# Side-chain swaps in a minibinder against TsaE

The starting design was a 67-residue minibinder that laid one strand along an edge of its target, the tRNA threonylcarbamoyladenosine biosynthesis protein TsaE from Aeriscardovia sp.

Target sequence: MAEEVKVKTCGVRETKKLGAILAPFLSPGDLLILRGPLGAGKTTFTQGLGEGLEAERPIISPTFTLAREVKVKFKGGREGLLIHVDAWRLKAQGGDIFEEFEALGIEDDFEGNSALVVAEWGDGVAEALSDRILYVDFARDPEKESERLISFTPKGFRALGDFKKKAEEVFGNSVD

Starting binder: SEAERLIRRVFRERGMPESDLQEVLAFIAGEEVEVTAEIRIGYVLFFIRDLRTGLRSVLLPPNPNNR

Modelled complex:
């Protein structure tokens, strides 16, 4: 049974920090699928991942961007790519996410073992890209507007125990 | 640049808004890039490759032609 990790964050800085804490546990060939409503912190979290992976340029989500490659450093200084995908607009226009992922050559990057893919709004389609999936679910607390509950659910992914311990060092009782 | 001319041509031929054109041009401003356009039913994709780094980006401007 896959172990789930849940973390409560308060505000942008903590959500970004949580992304940075996860970054050392990621490898090329991993797929992160970010789920949650608009404004729940998905892009903020991805910016933190970029910082933790020493991204060559900031993770930004300019108007119109469907996908963007960024040079990063994985554990041990291994150079590679973070491919940030935001499929919201494509879905809204009735586009085929699988067809456009194929056109991007994302599957080849996984076969080359050179890329981490982080997909916002890619659930239901992006799963075909990798056997190593980490779902990251973002929920708001209805009673605390700045609070987010961010849940990490591995599917074919590595155990999250070391990540959980690291998160506990920073967030304490907010980790479950 | 050839990238800029391609983007302007696609925007003109597809009747896409000037404000969105300026945002796409700003995205590549000062960059040495190769750009191709893929026309789909209802939207356009611009595939951008940075010629110095090889890094890729894909832009999907808002669809002005939803009819």

The binder's third strand paired backbone to backbone with the target, R56 with E69, V58 with L66 and A67, and L60 with F64. Its second helix set D20, E23 and V24 around that same F64. Binder residues R40, Y43 and L45 converged on the target's helical E100, with F47 alongside against the target's A103 and L104.

All structures and changes in binding here were computed, and none was checked by measurement.

## L60->N

Introduced into this binder, L60->N was a predicted improvement for binding. The leucine had rested against the target's R89 and L90, with a backbone hydrogen bond to R89. Asparagine kept only the main-chain pairing with target F64, so the contacts do not explain the gain. This mutant became the current lead.

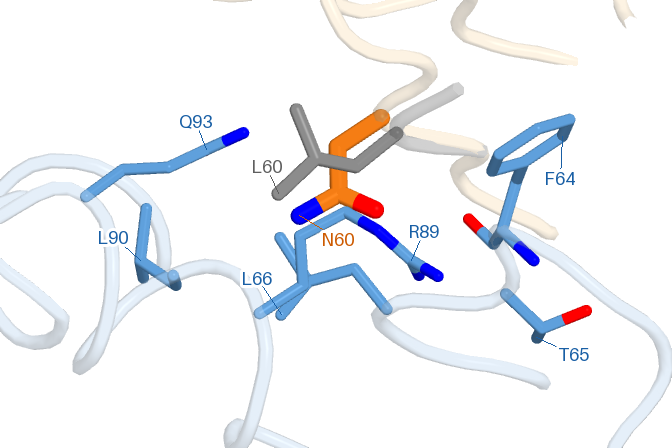
L60->N near target F64, R89, L90 and Q93, with the old side chain gray, the new one orange and target residues blue. Each close-up shows one of several predicted models, with close polar atoms joined by dashes; the description keeps to bonds found in a majority of the models.

## F27->N/G54->E/S57->V

For F27->N/G54->E/S57->V, predicted binding was far lower, and no reliable pose emerged. In the lead, F27 leaned on the target's P62, while G54 and S57 only grazed the target, near E69 and R68 respectively. A glutamate beside E69 could have been repelled, but the three swaps could not be separated.

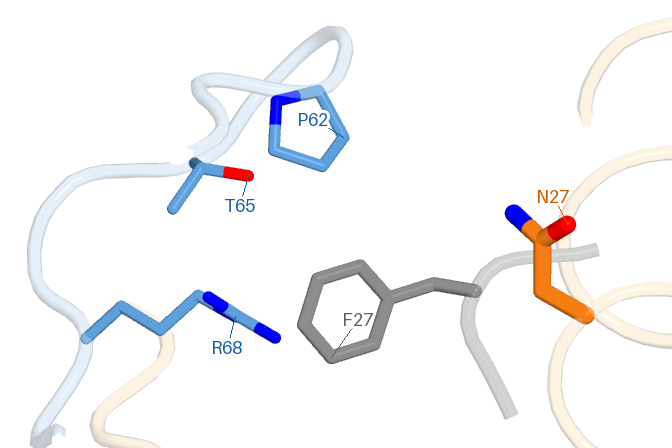
F27->N laid onto the lead's pose, near target P62, T65 and R68.

## G42->H/Y43->L/L45->N

The G42->H/Y43->L/L45->N mutant was predicted to be far less able to bind, and could not be placed with confidence. Binder Y43 had lain against the target's L90 and Q93 and hydrogen-bonded to E100, a bond that leucine's side chain cannot make. L45 had also touched E100, and the loop residue G42 had brushed Q93, so one patch was disturbed in several ways at once.

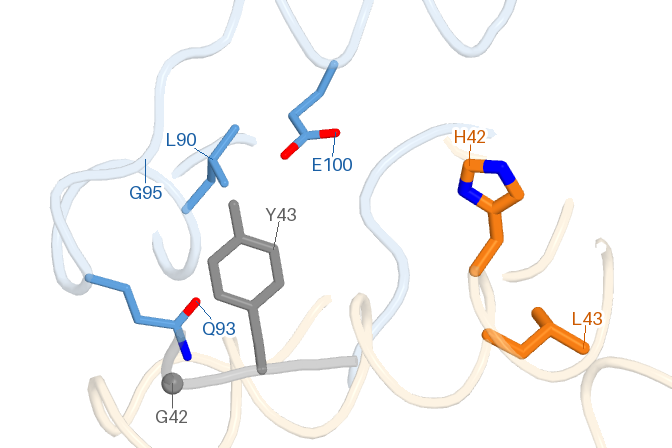
Y43->L and G42->H laid onto the lead's pose, with target L90, Q93, G95 and E100.

## D20->E/N60->D

Within the binder, D20->E/N60->D decreased the predicted affinity. E20 still touched target F64. D60 kept the strand pairing, met the target's L66 and formed a salt bridge with its R89, and binder L45 also reached L66. The added contacts do not account for the loss, though the cost of stripping water from a carboxylate might have outweighed them. The lead stood.

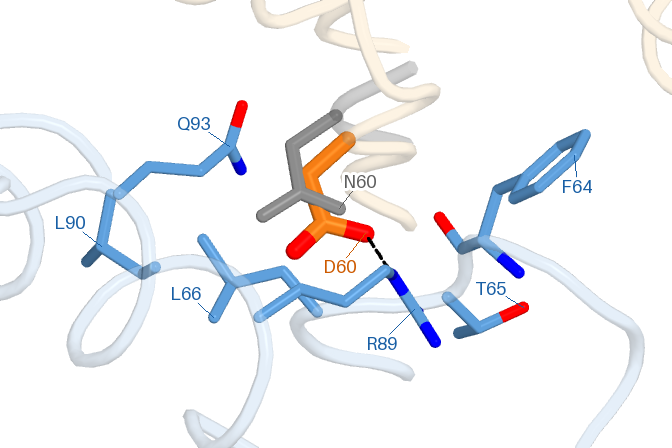
N60->D among target F64, L66, R89 and Q93.

## N60->F/P61->V

With N60->F/P61->V in place, the binder was expected to bind about as well as the current lead. The phenyl ring lay against the target's R89, L90 and Q93, and valine touched target F64 as the proline had. Broader side-chain contact at position 60 brought no net benefit in this pair, which was not kept.

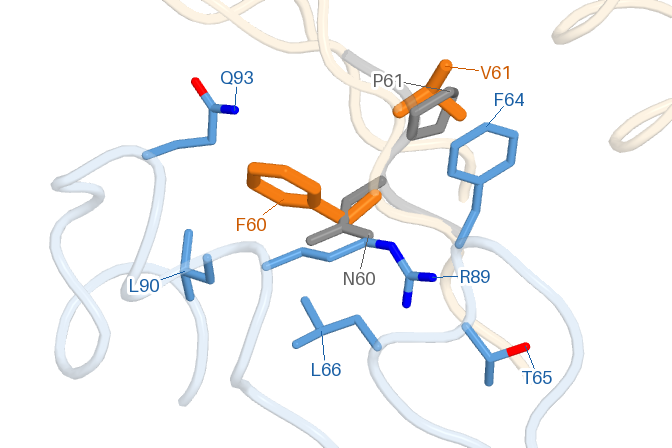
N60->F and P61->V beside target F64, R89, L90 and Q93.

## L45->I/N60->W

Introduced together, L45->I/N60->W were a large predicted setback, leaving no trustworthy pose. Tryptophan may have been too bulky where N60 paired with target F64. Alternatively, the branching of isoleucine near the backbone may have fitted poorly where L45 met target E100.

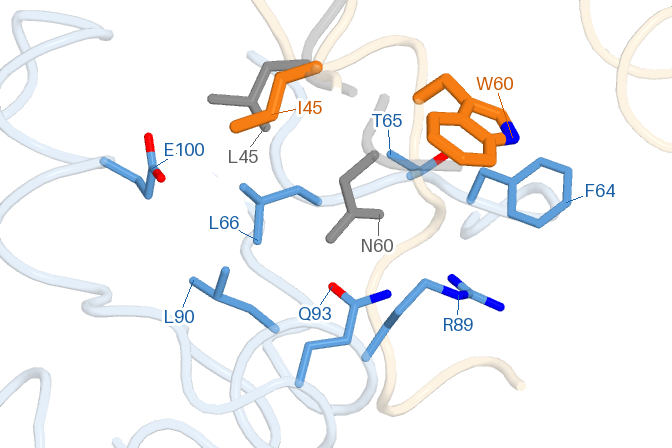
N60->W and L45->I laid onto the lead's pose, with target F64, R89, L90 and E100.

## F27->Q/P61->V

For F27->Q/P61->V, predicted binding was higher. Glutamine kept the second helix in contact with the target's P62 and added a hydrogen bond to the backbone of T63, something a phenyl ring cannot offer. V61 stayed against target F64. Elsewhere, binder S57 settled against target R68, and N60 hydrogen-bonded to target Q93.

The new bond from Q27 is an attractive explanation, but neither swap was tested alone. Both were carried forward into the new lead.

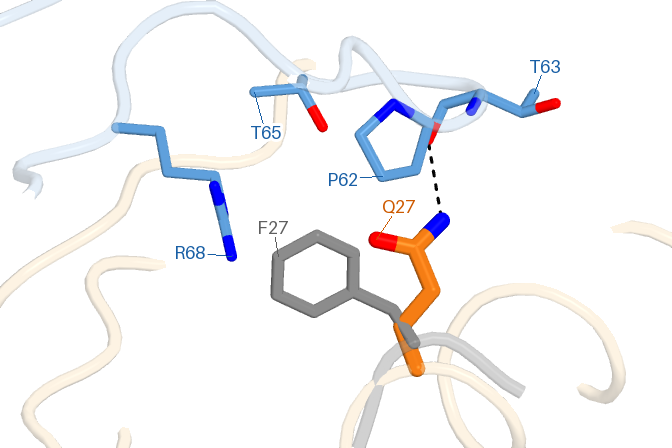
F27->Q beside target P62, T63, T65 and R68.

## S57->H

The S57->H mutant was predicted to be about as able to bind as the current lead. Serine, in the pairing strand, had touched the target's R68. Histidine kept that contact and reached across to target T65, hydrogen-bonding to it. The extra bond may only have repaid the loss of bonds to water, and the lead kept its serine.

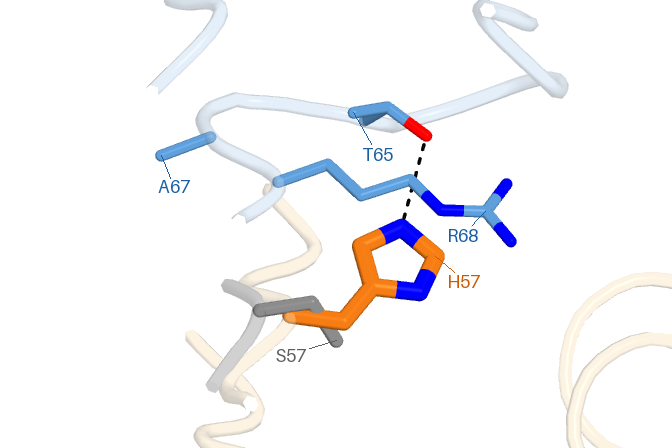
S57->H near target T65, A67 and R68.

## E34->R

Within the binder, E34->R left the predicted affinity essentially unaltered. Neither side chain made lasting contact with the target from this first-strand position, which probably explains why a charge reversal mattered so little. It was not retained.

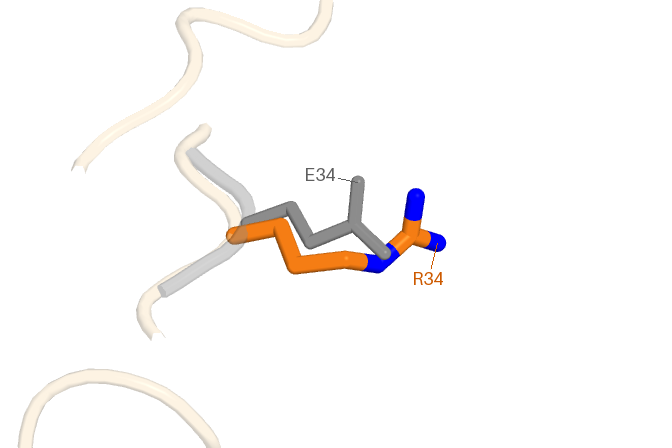
E34->R, with no target residue close enough to draw.

## E23->Q/E31->R/L45->Q

With E23->Q/E31->R/L45->Q in place, the binder was expected to bind far worse. New hydrogen bonds did form, from binder Q23, Q45 and Q27 to target T63, E100 and T65 respectively. However, R31, in a loop previously clear of the target, brought a positive charge close to the target's R57. Binder Y43, V58 and N60 also lost their packing against target L90, A67 and R89 respectively. Repulsion and a looser fit probably outweighed the polar gains.

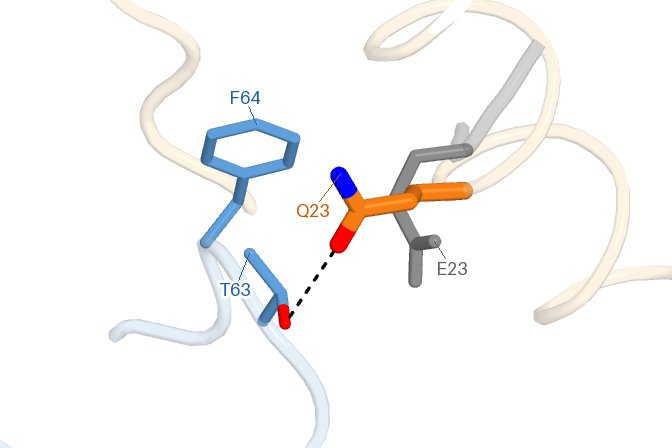
E23->Q next to target T63 and F64.

## Q27->E/G54->A/R56->V

Introduced into the current lead, Q27->E/G54->A/R56->V was a major predicted setback, with no dependable pose. Besides its strand pairing, binder R56 had formed salt bridges with the target's E69 and D109 and a hydrogen bond to the backbone of L104. Valine's side chain can do none of that. Glutamate also lacks the donor that Q27 presumably offered to target T63, and G54 gained a methyl near target E69, so the cause could have been shared.

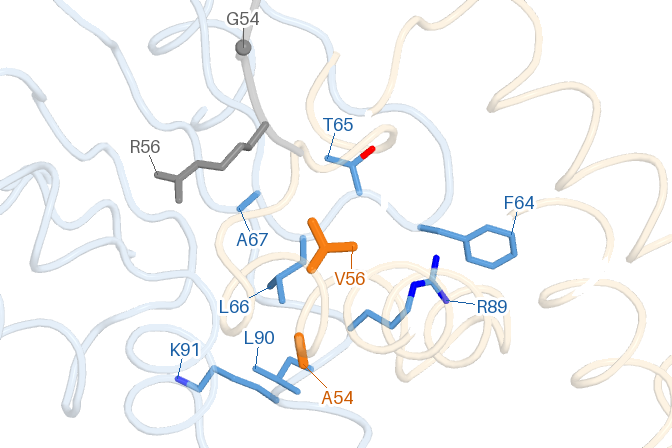
R56->V and G54->A laid onto the lead's pose, with target residues including F64, L66, A67 and R89.

## R14->Q

For R14->Q, predicted binding was steady. This first-helix position had no persistent target contact with either residue, so its charge appeared dispensable for the interface. The lead was unchanged.

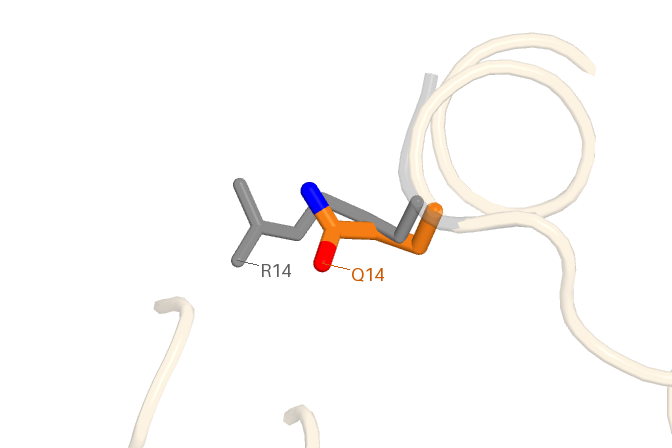
R14->Q, with no target residue near enough to be shown.

## R40->L/G54->Q

The R40->L/G54->Q mutant was predicted to be much less able to bind, and its placement was uncertain. Leucine could not replace the salt bridge from binder R40 to target E100. This was also another poor result involving G54, at the fringe of target E69. The backbone there may need glycine's freedom, although that position was never changed alone.

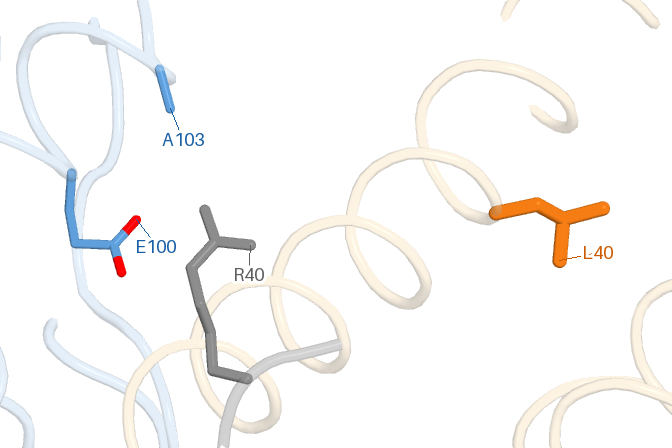
R40->L laid onto the lead's pose, near target E100 and A103.

## E31->L/D50->N

Within the binder, E31->L/D50->N made no appreciable difference to predicted affinity. Neither the loop position 31 nor the second-strand position 50 held a steady target contact before or after. Removing both negative charges was tolerated, but the swaps were not kept.

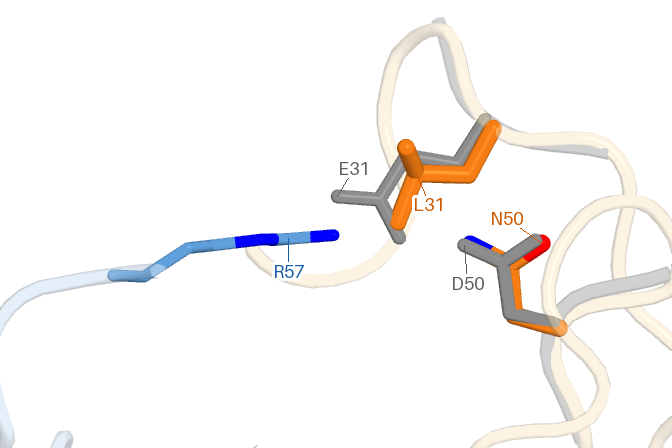
D50->N and E31->L, with target R57.

## G54->Y/V58->I/N60->V

With G54->Y/V58->I/N60->V in place, the binder was expected to bind far worse, and no convincing pose was found. All three lay in the pairing strand. V58 had fitted against the target's L66, A67 and L104, where an extra carbon might crowd. Valine at 60 could not keep the hydrogen bond to target Q93, and tyrosine added considerable bulk at 54.

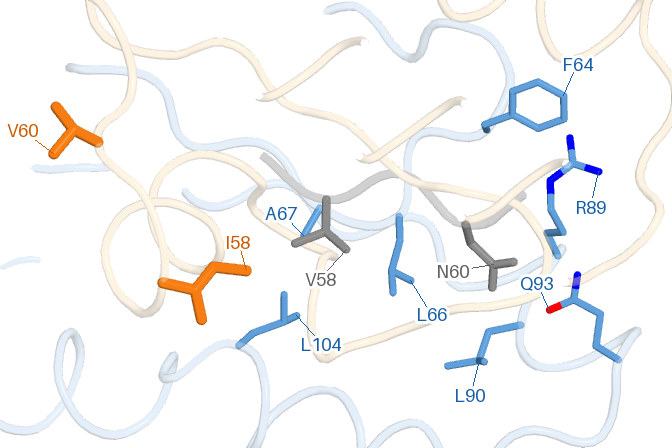
V58->I and N60->V laid onto the lead's pose, with target F64, L66, A67, Q93 and L104.

## I39->V/F47->V/S57->H

Introduced into this binder, I39->V/F47->V/S57->H was a predicted improvement. V39, like the isoleucine before it, made no stable target contact. The smaller V47 let go of the target's A103 but kept L104. H57 lay against the target's P62, T65 and R68 and hydrogen-bonded to T65. Binder R56 gained contact with target I106, while L59 lost T65.

Since S57->H alone had been neutral on the same lead, the gain seemed to need at least one of the valines, perhaps because trimming bulk let the sheet settle differently. All three swaps entered the new lead.

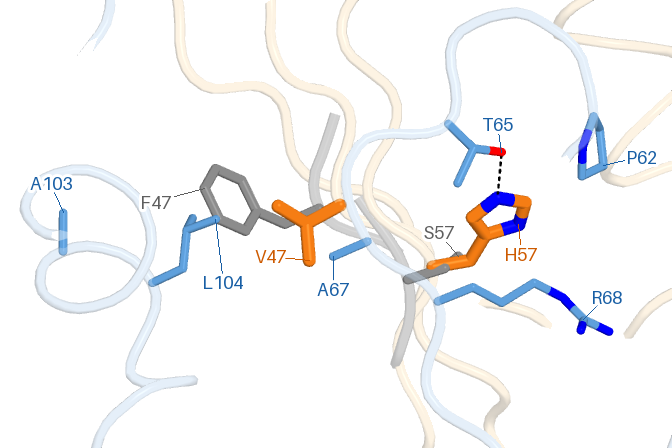
S57->H and F47->V with target P62, T65, R68, A103 and L104.

## Q27->E/Y43->D/L55->A

For Q27->E/Y43->D/L55->A, predicted binding was much lower. E27 still touched the target's P62 but lost the bond to T63, and A55 kept target E69 but no longer reached K71. D43 gave up the tyrosine's contacts with target L90 and E100 and only skimmed Q93. Binder R40 and L45 lost their packing against E100, and V47 left target L104.

Binder E31 and R52 found salt bridges with target R57 and E56, and T53 met target K71, but these did not compensate. A short, acidic side chain near E100 may have helped pry that side of the interface open.

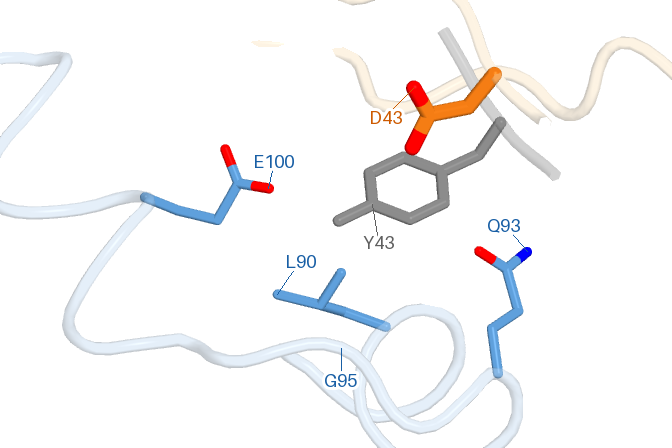
Y43->D near target L90, Q93, G95 and E100.

## E23->I/R56->F

The E23->I/R56->F mutant was predicted to be far less able to bind, and its pose could not be trusted. Binder E23 had rested against the target's T63 and F64. A phenyl ring at 56 might still touch target I106, but it cannot pair with the charges of E69 and D109. As with valine there, loss of arginine's polar network was a likely contributor, though not an isolated one.

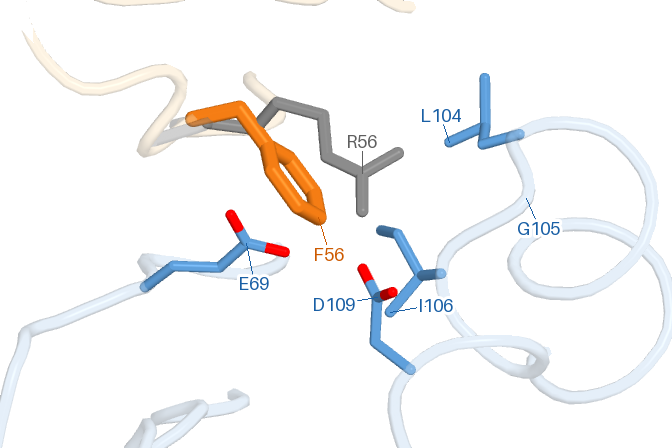
R56->F laid onto the lead's pose, with target E69, L104, I106 and D109.

## What this target wants from a binder

The best design overall carried F27->Q/I39->V/F47->V/S57->H/L60->N/P61->V. It was predicted to bind far better than the start, with a confidently modelled interface.

Final binder: SEAERLIRRVFRERGMPESDLQEVLAQIAGEEVEVTAEVRIGYVLFVIRDLRTGLRHVLNVPNPNNR

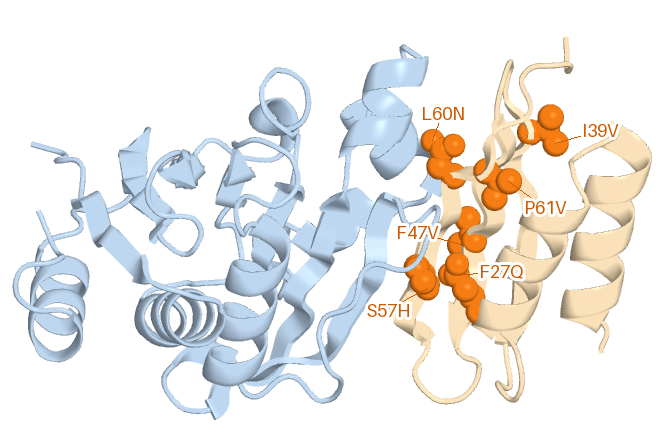
The final complex, with the target pale blue, the binder pale orange and side chains that differ from the start as orange spheres.

The predictions favored a strand paired with the target's edge from F64 to E69, through binder positions 56, 58 and 60. They favored arginine at 56 between target E69 and D109, a compact valine at 58 against L66, A67 and L104, and a small, neutral asparagine at 60 near R89 and Q93. Of these side-chain preferences, only asparagine over leucine was tested in isolation.

On one flank, the favored designs met target E100 with a positive R40, the hydroxyl of Y43 and the hydrocarbon of L45, while V47 sufficed against target L104. On the other, binder D20, E23, V24, L59, V61 and P62 surrounded target F64, with Q27 and H57 offering hydrogen bonds to target T63 and T65. Binder positions 14, 34 and 50 tolerated the charge changes tried.

Judging from combined swaps, the predictions argued against replacing R40, Y43, L45, G54 or R56, and against acidic residues at 27 or 60 or a positive charge near target R57. New salt bridges and hydrogen bonds appeared in mutants that fared worse, so they were poor guides on their own, especially when existing packing was lost.